Side-chain swaps in a minibinder against a DUF4442 domain-containing protein

The target was a DUF4442 domain-containing protein from Pseudomonadota, possibly a single domain of it.

Target sequence: MNPQHLVLSLWQRWGGFAFGRWCYSRCLGWLVPYSGSISANVLQLKPGYALVSLRDRRAVRNHLHSIHALALANLGELSSGLAMMAALPNNIKAIVTKLEVTYLKKARGQVHAEGFANPPTHIVEPTEHIVSAAIKDDGGDVVATLQIVWQLKPEEVVP

Starting binder sequence: EELFKSAEDFEGFVDFVMIMAEMIKENPGLLSEEELEEFREMAKKYLRQAEKLLEAESSSEEEED

Folding the sequences together gives this model.
Amino acid sequence: MNPQHLVLSLWQRWGGFAFGRWCYSRCLGWLVPYSGSISANVLQLKPGYALVSLRDRRAVRNHLHSIHALALANLGELSSGLAMMAALPNNIKAIVTKLEVTYLKKARGQVHAEGFANPPTHIVEPTEHIVSAAIKDDGGDVVATLQIVWQLKPEEVVP
Amino acid sequence: EELFKSAEDFEGFVDFVMIMAEMIKENPGLLSEEELEEFREMAKKYLRQAEKLLEAESSSEEEED
Repeated sequence: MNPQHLVLSLWQRWGGFAFGRWCYSRCLGWLVPYSGSISANVLQLKPGYALVSLRDRRAVRNHLHSIHALALANLGELSSGLAMMAALPNNIKAIVTKLEVTYLKKARGQVHAEGFANPPTHIVEPTEHIVSAAIKDDGGDVVATLQIVWQLKPEEVVP
Repeated sequence: EELFKSAEDFEGFVDFVMIMAEMIKENPGLLSEEELEEFREMAKKYLRQAEKLLEAESSSEEEED
């Protein structure tokens, strides 16, 4: 089963109610263990867009009692990656080649990441694609932004 | 709105709980102890809602007779 197909199809089944969204988020974290290490919750998902929340818990804090810079990076990569995978055809392989995070404000309290992607639906050669995320605190201030570069490759067809 | 709103929500609930329970059974580490407790609490909450709706329907049917 191709994970890109499962990302959106499972969300269409489970994403309509809180219990379903919670379970979806836990299953996703099991399938992608590092992404799951922050215990984020997917709140909205559609091709090209994802909204993911992160609670301010001890496990994600730095020594200054703010959300750790790497937890924010994980969150933004997760939200933008979901946005991309929900839009990406099953015959295109994708791998991250660069991650850039800009930290704008100390993050405390619950935060939300919006992920954005508009990948090509057809490629004939390896192609670079950039996706983005913006992370906001509950006051609406942007605490971090991300740009993530993906290398897209057509899936090999072997006769 | 986070809880059941319609019969369509109830149809999806049974299917989703069965799939999730099977995944937990097949993957013992999928949920931590804390997460498993959260899962149980949420499942109980939804089941109590379904029971109340079924009890209301049964009472209405009995009154018709």

Nothing here was measured experimentally, and all structures and binding effects are computational predictions.

Candidate 1. With I to T at position 19 in the binder's first helix and F to M at position 39 in its second, predicted recognition of the target was poorer than in the starting sequence. Neither sequence could be placed on the target with confidence, so no contacts were available to explain the loss. Threonine is smaller and more polar than isoleucine, and methionine trades a rigid ring for a flexible chain, but either swap could have been responsible. The starting sequence remained the working design.

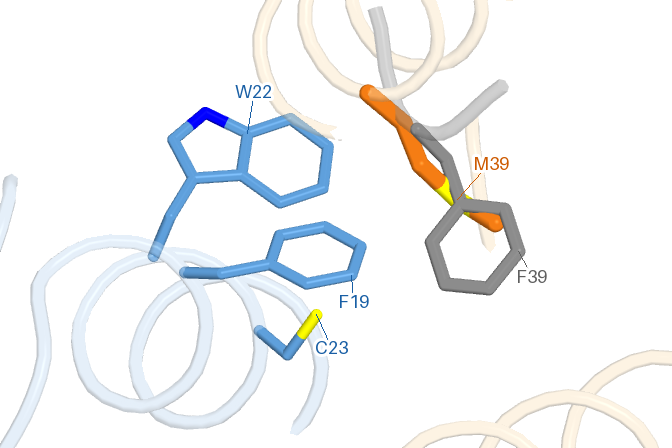
The binder's F to M swap at position 39 beside target F19, W22 and C23, with the old side chain in gray, the new one in orange and target residues in blue. These views use one predicted model apiece and draw its polar contacts as dashes; the discussion ignores those that don't recur across predictions.

Candidate 2. Carrying F to Y at position 13 in the first helix and A to L at position 43 in the second, the binder was predicted to be weaker than the working design. One swap added a hydroxyl to a ring, and the other added hydrophobic bulk. The binding mode was again uncertain both before and after, so the loss could not be traced to a contact or to one swap. Both were discarded.

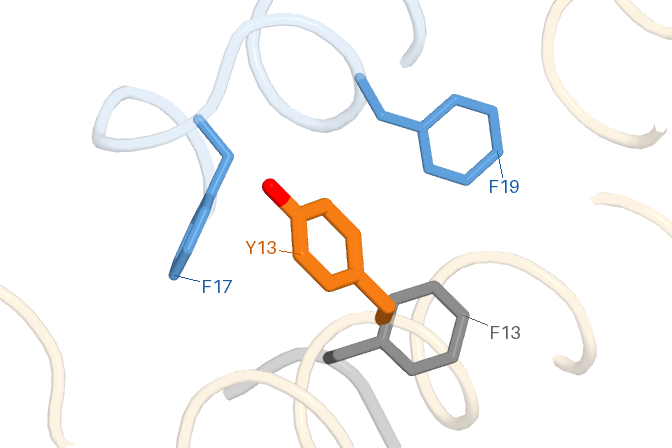
The binder's F to Y swap at position 13, with target F17 and F19.

Candidate 3. A variant with L to F at position 30, in the loop between the binder's helices, was built from the working design. Toward the target, it was predicted to be the stronger binder. The leucine version had no reliable placement, whereas the new F30 lay against R26, C27 and W30 on a target helix. A broad, flat ring suits a surface made of a tryptophan, a cysteine and the long stem of an arginine, and it may have provided the anchor that settled the binder in place. This candidate became the working design.

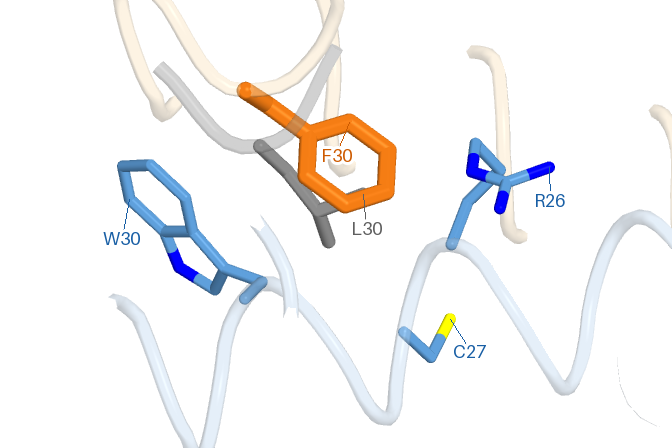
The binder's L to F swap at position 30, with target R26, C27 and W30.

Candidate 4. In the variant with D to E at position 15, in the first helix, computed recognition of the target was about equal to that of the working design. Binder D15 had formed a salt bridge with target R13, and E15 formed the same one. The extra methylene lengthened the side chain without changing its charge, and the arginine was apparently flexible enough to meet either acid. D15 was retained.

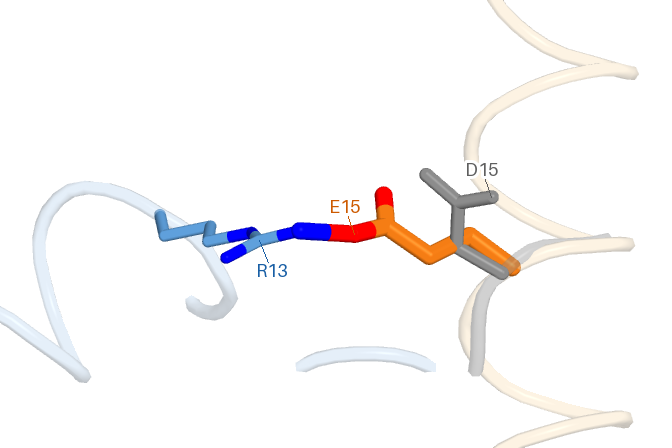
The binder's D to E swap at position 15, with target R13.

Candidate 5. With F to I at position 16, also in the first helix, predicted recognition of the target was better. Binder F16 had rested against target W14, F17, F19 and G20. Isoleucine kept the three aromatic partners and touched C23 in place of G20. The second helix gained contacts too, with binder F39 reaching target C23 and binder A43 reaching target F19, although a salt bridge between binder E34 and target R57 disappeared.

A smaller hydrophobic side chain probably fitted more easily among the target's rings and let both helices settle closer. The added packing seemed to outweigh the lost charge pair. I16 joined F30 in the working design.

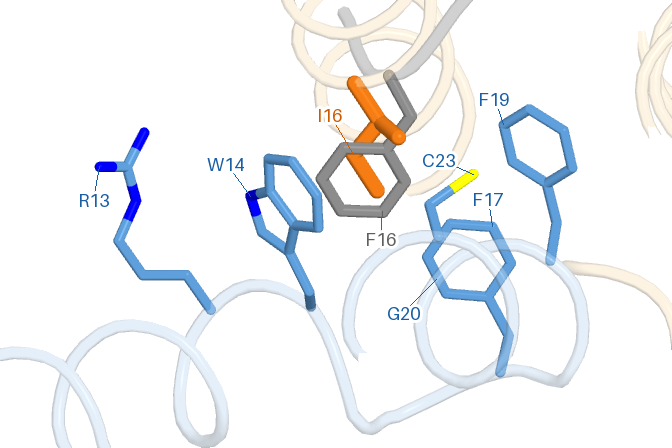
The binder's F to I swap at position 16, with target R13, W14, F17, F19, G20 and C23.

Candidate 6. Carrying N to G at position 27, in the connecting loop, the binder was expected to bind more weakly than the working design. Binder N27 had lain against target W30, and glycine only grazed it. A new contact between binder M23 and target C27 did not make up the difference. Removing the side chain likely left part of the tryptophan uncovered, and glycine's flexibility may also have loosened the loop that held binder F30. N27 stayed.

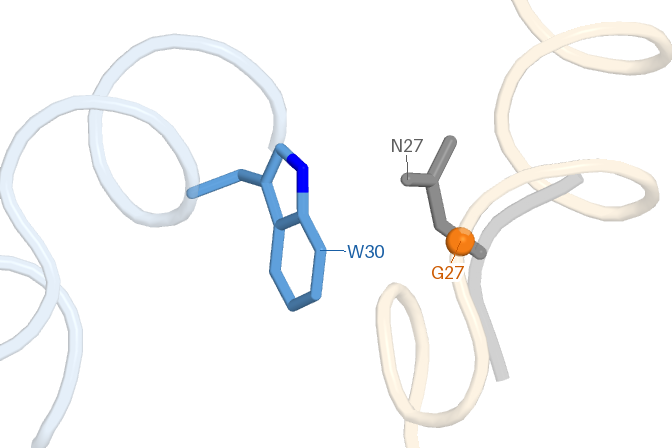
The binder's N to G swap at position 27, with target W30.

Candidate 7. The next variant took G to A at position 29, in the same loop. Toward the target, it was predicted to be neither stronger nor weaker than the working design. Binder G29 had made only glancing contact with target W30, while the alanine methyl packed against it. That small addition may have been worth little beside a ring already met by binder N27 and F30. The swap was not carried forward.

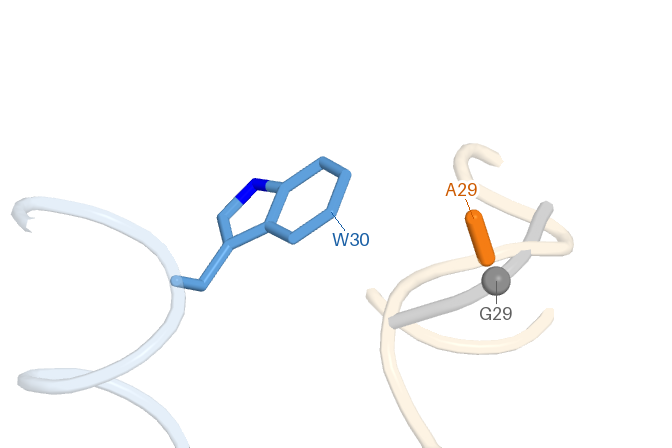
The binder's G to A swap at position 29, with target W30.

Candidate 8. In the variant with K to E at position 5, in the loop ahead of the first helix, modelled recognition of the target was essentially unchanged. Neither the lysine nor the glutamate made a lasting contact with the target. Reversing the charge presumably mattered little because there was no partner to attract or repel. The working design kept K5.

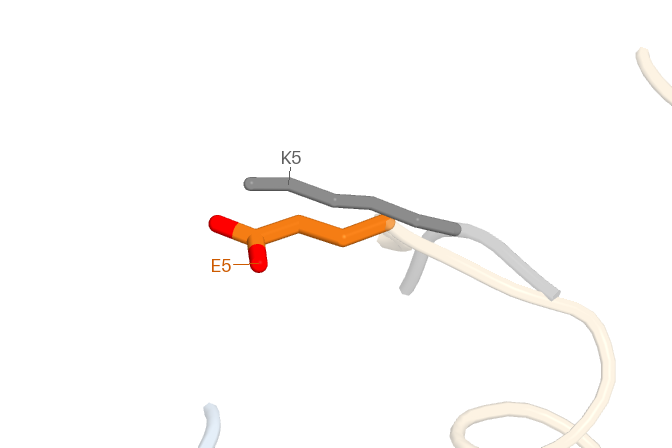
The binder's K to E swap at position 5, with no target residue near enough to be drawn.

Candidate 9. With F to Y at position 30, in the connecting loop, predicted recognition of the target was far poorer. Binder F30 had packed against target R26, C27 and W30. Tyrosine hydrogen-bonded to the backbone of target R26 and W30 and packed against target G29 and W30, giving up the packing on R26 and C27. Farther away, binder F13 lost target F17, and binder L31 lost target W22. Salt bridges appeared from binder E1 to target R21 and from binder D15 to target R13.

The hydroxyl probably pulled the ring out of its seat to find polar partners, disturbing the fit well beyond the loop. The new hydrogen bonds and charge pairs did not compensate, and F30 was kept.

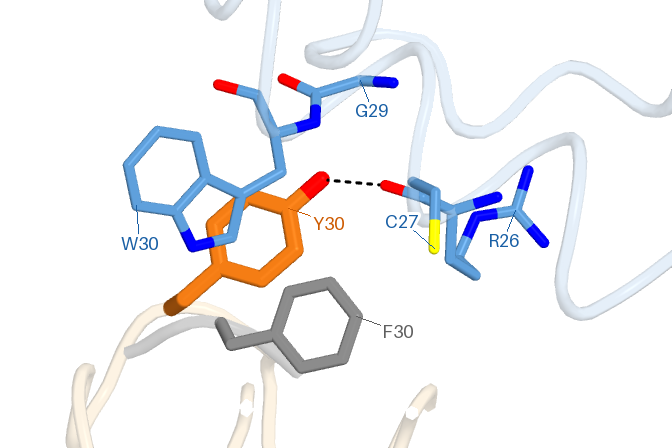
The binder's F to Y swap at position 30, with target R26, C27, G29 and W30.

Candidate 10. Carrying E to I at position 1, at the N-terminus, and P to M at position 28, in the connecting loop, the binder was predicted to be weaker than the working design. Position 1 had no persistent target contact in either form, and position 28 only brushed target W30 in both. The contacts therefore did not explain the loss. Proline may have helped to shape the loop, but its removal was not tested alone. Neither swap was kept.

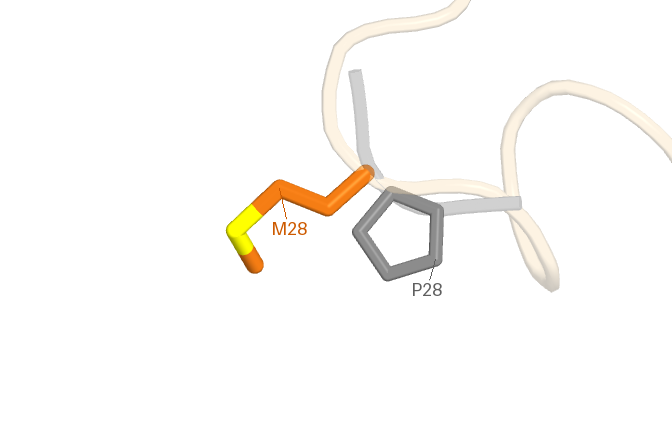
The binder's P to M swap at position 28, with no target residue near enough to be drawn.

Candidate 11. A variant with F to Y at position 13, this time as the only swap, was built from the working design. Toward the target, it was computed to be the weaker binder. Binder F13 had touched both target F17 and F19, whereas tyrosine held only F19. The salt bridge from binder D15 to target R13 appeared here too, without rescuing the candidate. A hydroxyl is costly to bury without a partner, and it may have shifted the ring away from target F17. The result agreed with candidate 2, which also contained this swap, and F13 remained.

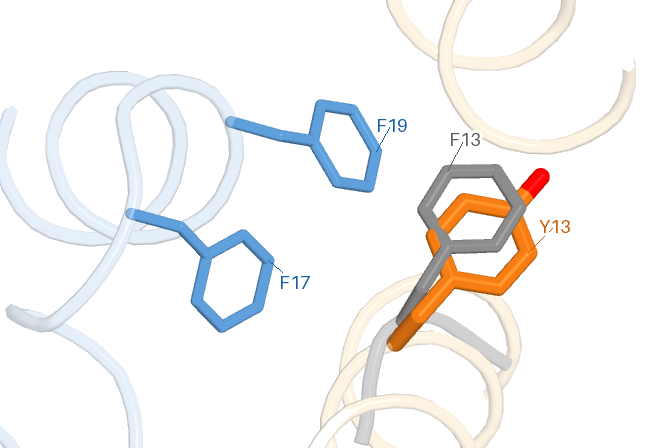
The binder's F to Y swap at position 13, with target F17 and F19.

Candidate 12. In the variant with G to A at position 12 in the first helix and F to Y at position 39 in the second, predicted recognition of the target was improved over the working design. Binder G12 had made no consistent contact, but alanine packed against F17 in a target loop. Alanine also favors a helix more than glycine does. Binder Y39 kept the same partners as phenylalanine, target F19, W22 and C23, so this site seemed to accommodate a hydroxyl without losing packing.

The alanine contact was the visible gain, but neither swap was tried alone, so the credit could not be divided. Both A12 and Y39 entered the working design.

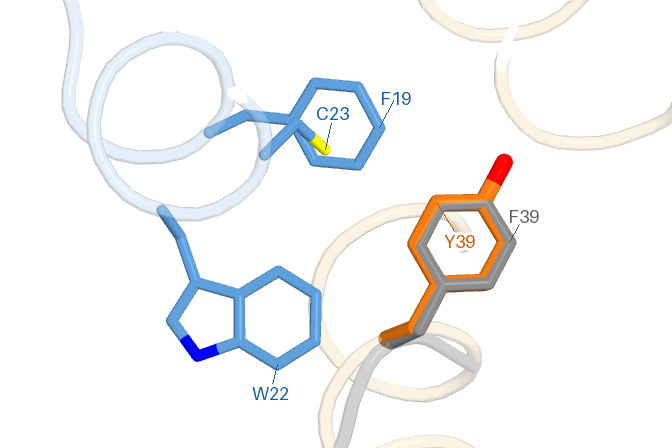
The binder's F to Y swap at position 39, with target F19, W22 and C23.

Candidate 13. With L to T at position 31, in the connecting loop, modelled recognition of the target was poorer. Binder L31 had packed against target W22 and R26, while threonine kept no stable contact with the target. The shorter, more polar side chain was probably unable to reach the tryptophan ring and the arginine stem that leucine had covered. L31 was retained.

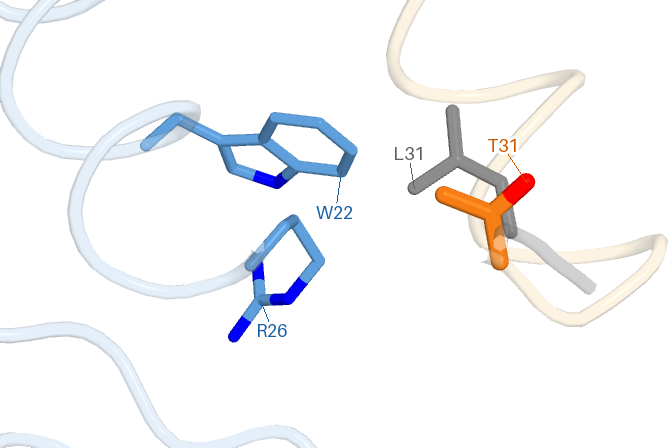
The binder's L to T swap at position 31, with target W22 and R26.

Candidate 14. Carrying F to S at position 10, in the first helix, the binder was predicted to bind about as well as the working design. Neither side chain engaged the target in any steady way. That likely explained why a whole ring could be removed here when merely adding a hydroxyl at binder position 13 had been costly. The swap was left out.

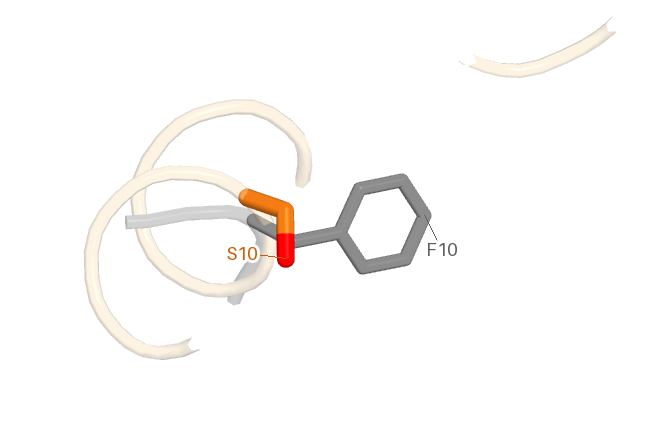
The binder's F to S swap at position 10, with no target residue near enough to be drawn.

Candidate 15. This variant combined E to P at position 35 with Y to F at position 46, both in the second helix. Toward the target, it was predicted to be a much weaker binder than the working design. Binder E35 had packed against target W22 and R26, formed a salt bridge with R26 and hydrogen-bonded to target S39. Proline retained only a slight touch on W22. Binder F46 still packed against target F17 and F19, but lacked the hydrogen bond that Y46 had made to the F19 backbone. A new salt bridge between binder E2 and target R21 did not offset these losses.

Both swaps removed polar groups that had specific partners, and proline may also have distorted the helix. Their separate costs were unknown, and both were rejected.

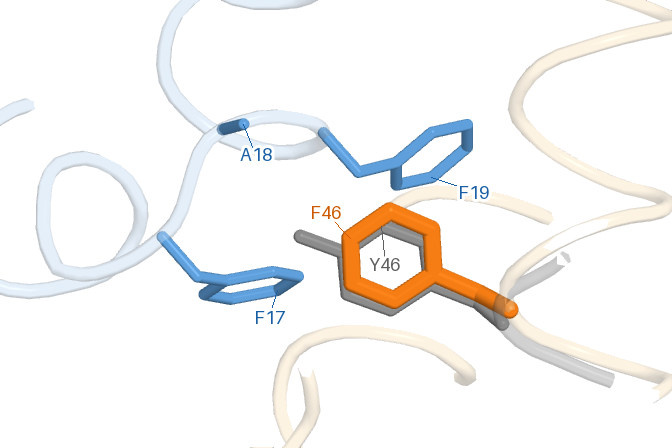
The binder's Y to F swap at position 46, with target F17, A18 and F19.

Candidate 16. In the variant with E to D at position 11, in the first helix, predicted recognition of the target matched that of the working design. Neither acid held a contact with the target, so shortening the side chain apparently left the interface undisturbed. E11 stayed.

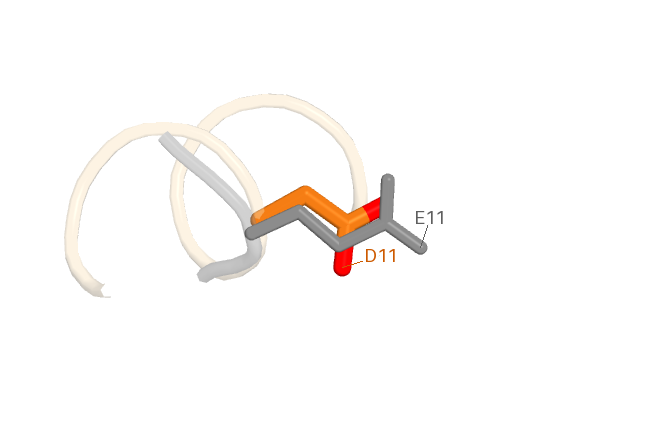
The binder's E to D swap at position 11, with no target residue near enough to be drawn.

The best design overall was candidate 12, which carried G to A at position 12, F to I at position 16, L to F at position 30 and F to Y at position 39. It was predicted to bind far better than the starting sequence, and its interface was modelled with confidence.

Final binder sequence: EELFKSAEDFEAFVDIVMIMAEMIKENPGFLSEEELEEYREMAKKYLRQAEKLLEAESSSEEEED

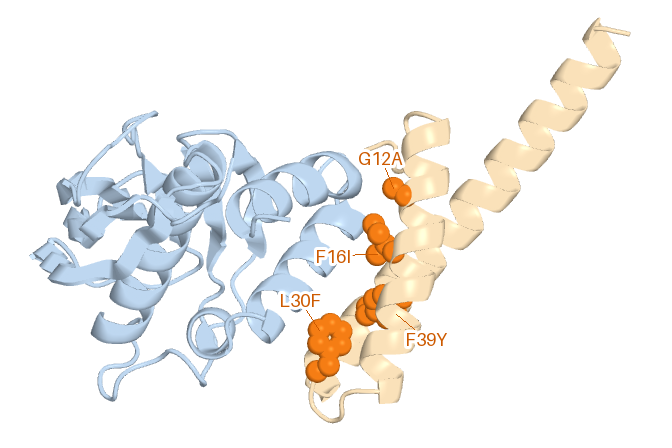
The whole final complex, with the target in pale blue, the binder in pale orange and the side chains that differ from the start as orange spheres.

Overall, the predictions favored a binder that covered the target's aromatic stretch from W14 to W30 with closely fitted, mostly hydrophobic side chains. In the binder's first helix, that meant phenylalanine at 13 against target F17 and F19, and the more compact isoleucine at 16 among target W14, F17, F19 and C23. Alanine at 12 added to the cover of target F17, and binder D9, V17, I19, M20 and M23 extended the contact surface. In the connecting loop, the predictions favored phenylalanine at 30 on target R26, C27 and W30, asparagine over glycine at 27, and leucine over threonine at 31.

In the second helix, binder Y39, M42, A43 and Y46 gathered around target F19, with Y39 and M42 also meeting target W22. Tyrosine at 39 was favored together with alanine at 12, though neither was assessed separately. The polar links came from binder E35 to target R26 and S39, from binder E38 to target R55, and from the Y46 hydroxyl to the target F19 backbone.

The predictions argued against a hydroxyl on the ring at binder position 13 or 30, against trimming the side chain at 27 or 31, and against giving up E35 and Y46 together. New salt bridges did not make up for lost packing in the candidates that gained them. The swaps tried at binder positions 5, 10, 11, 15 and 29 made little predicted difference.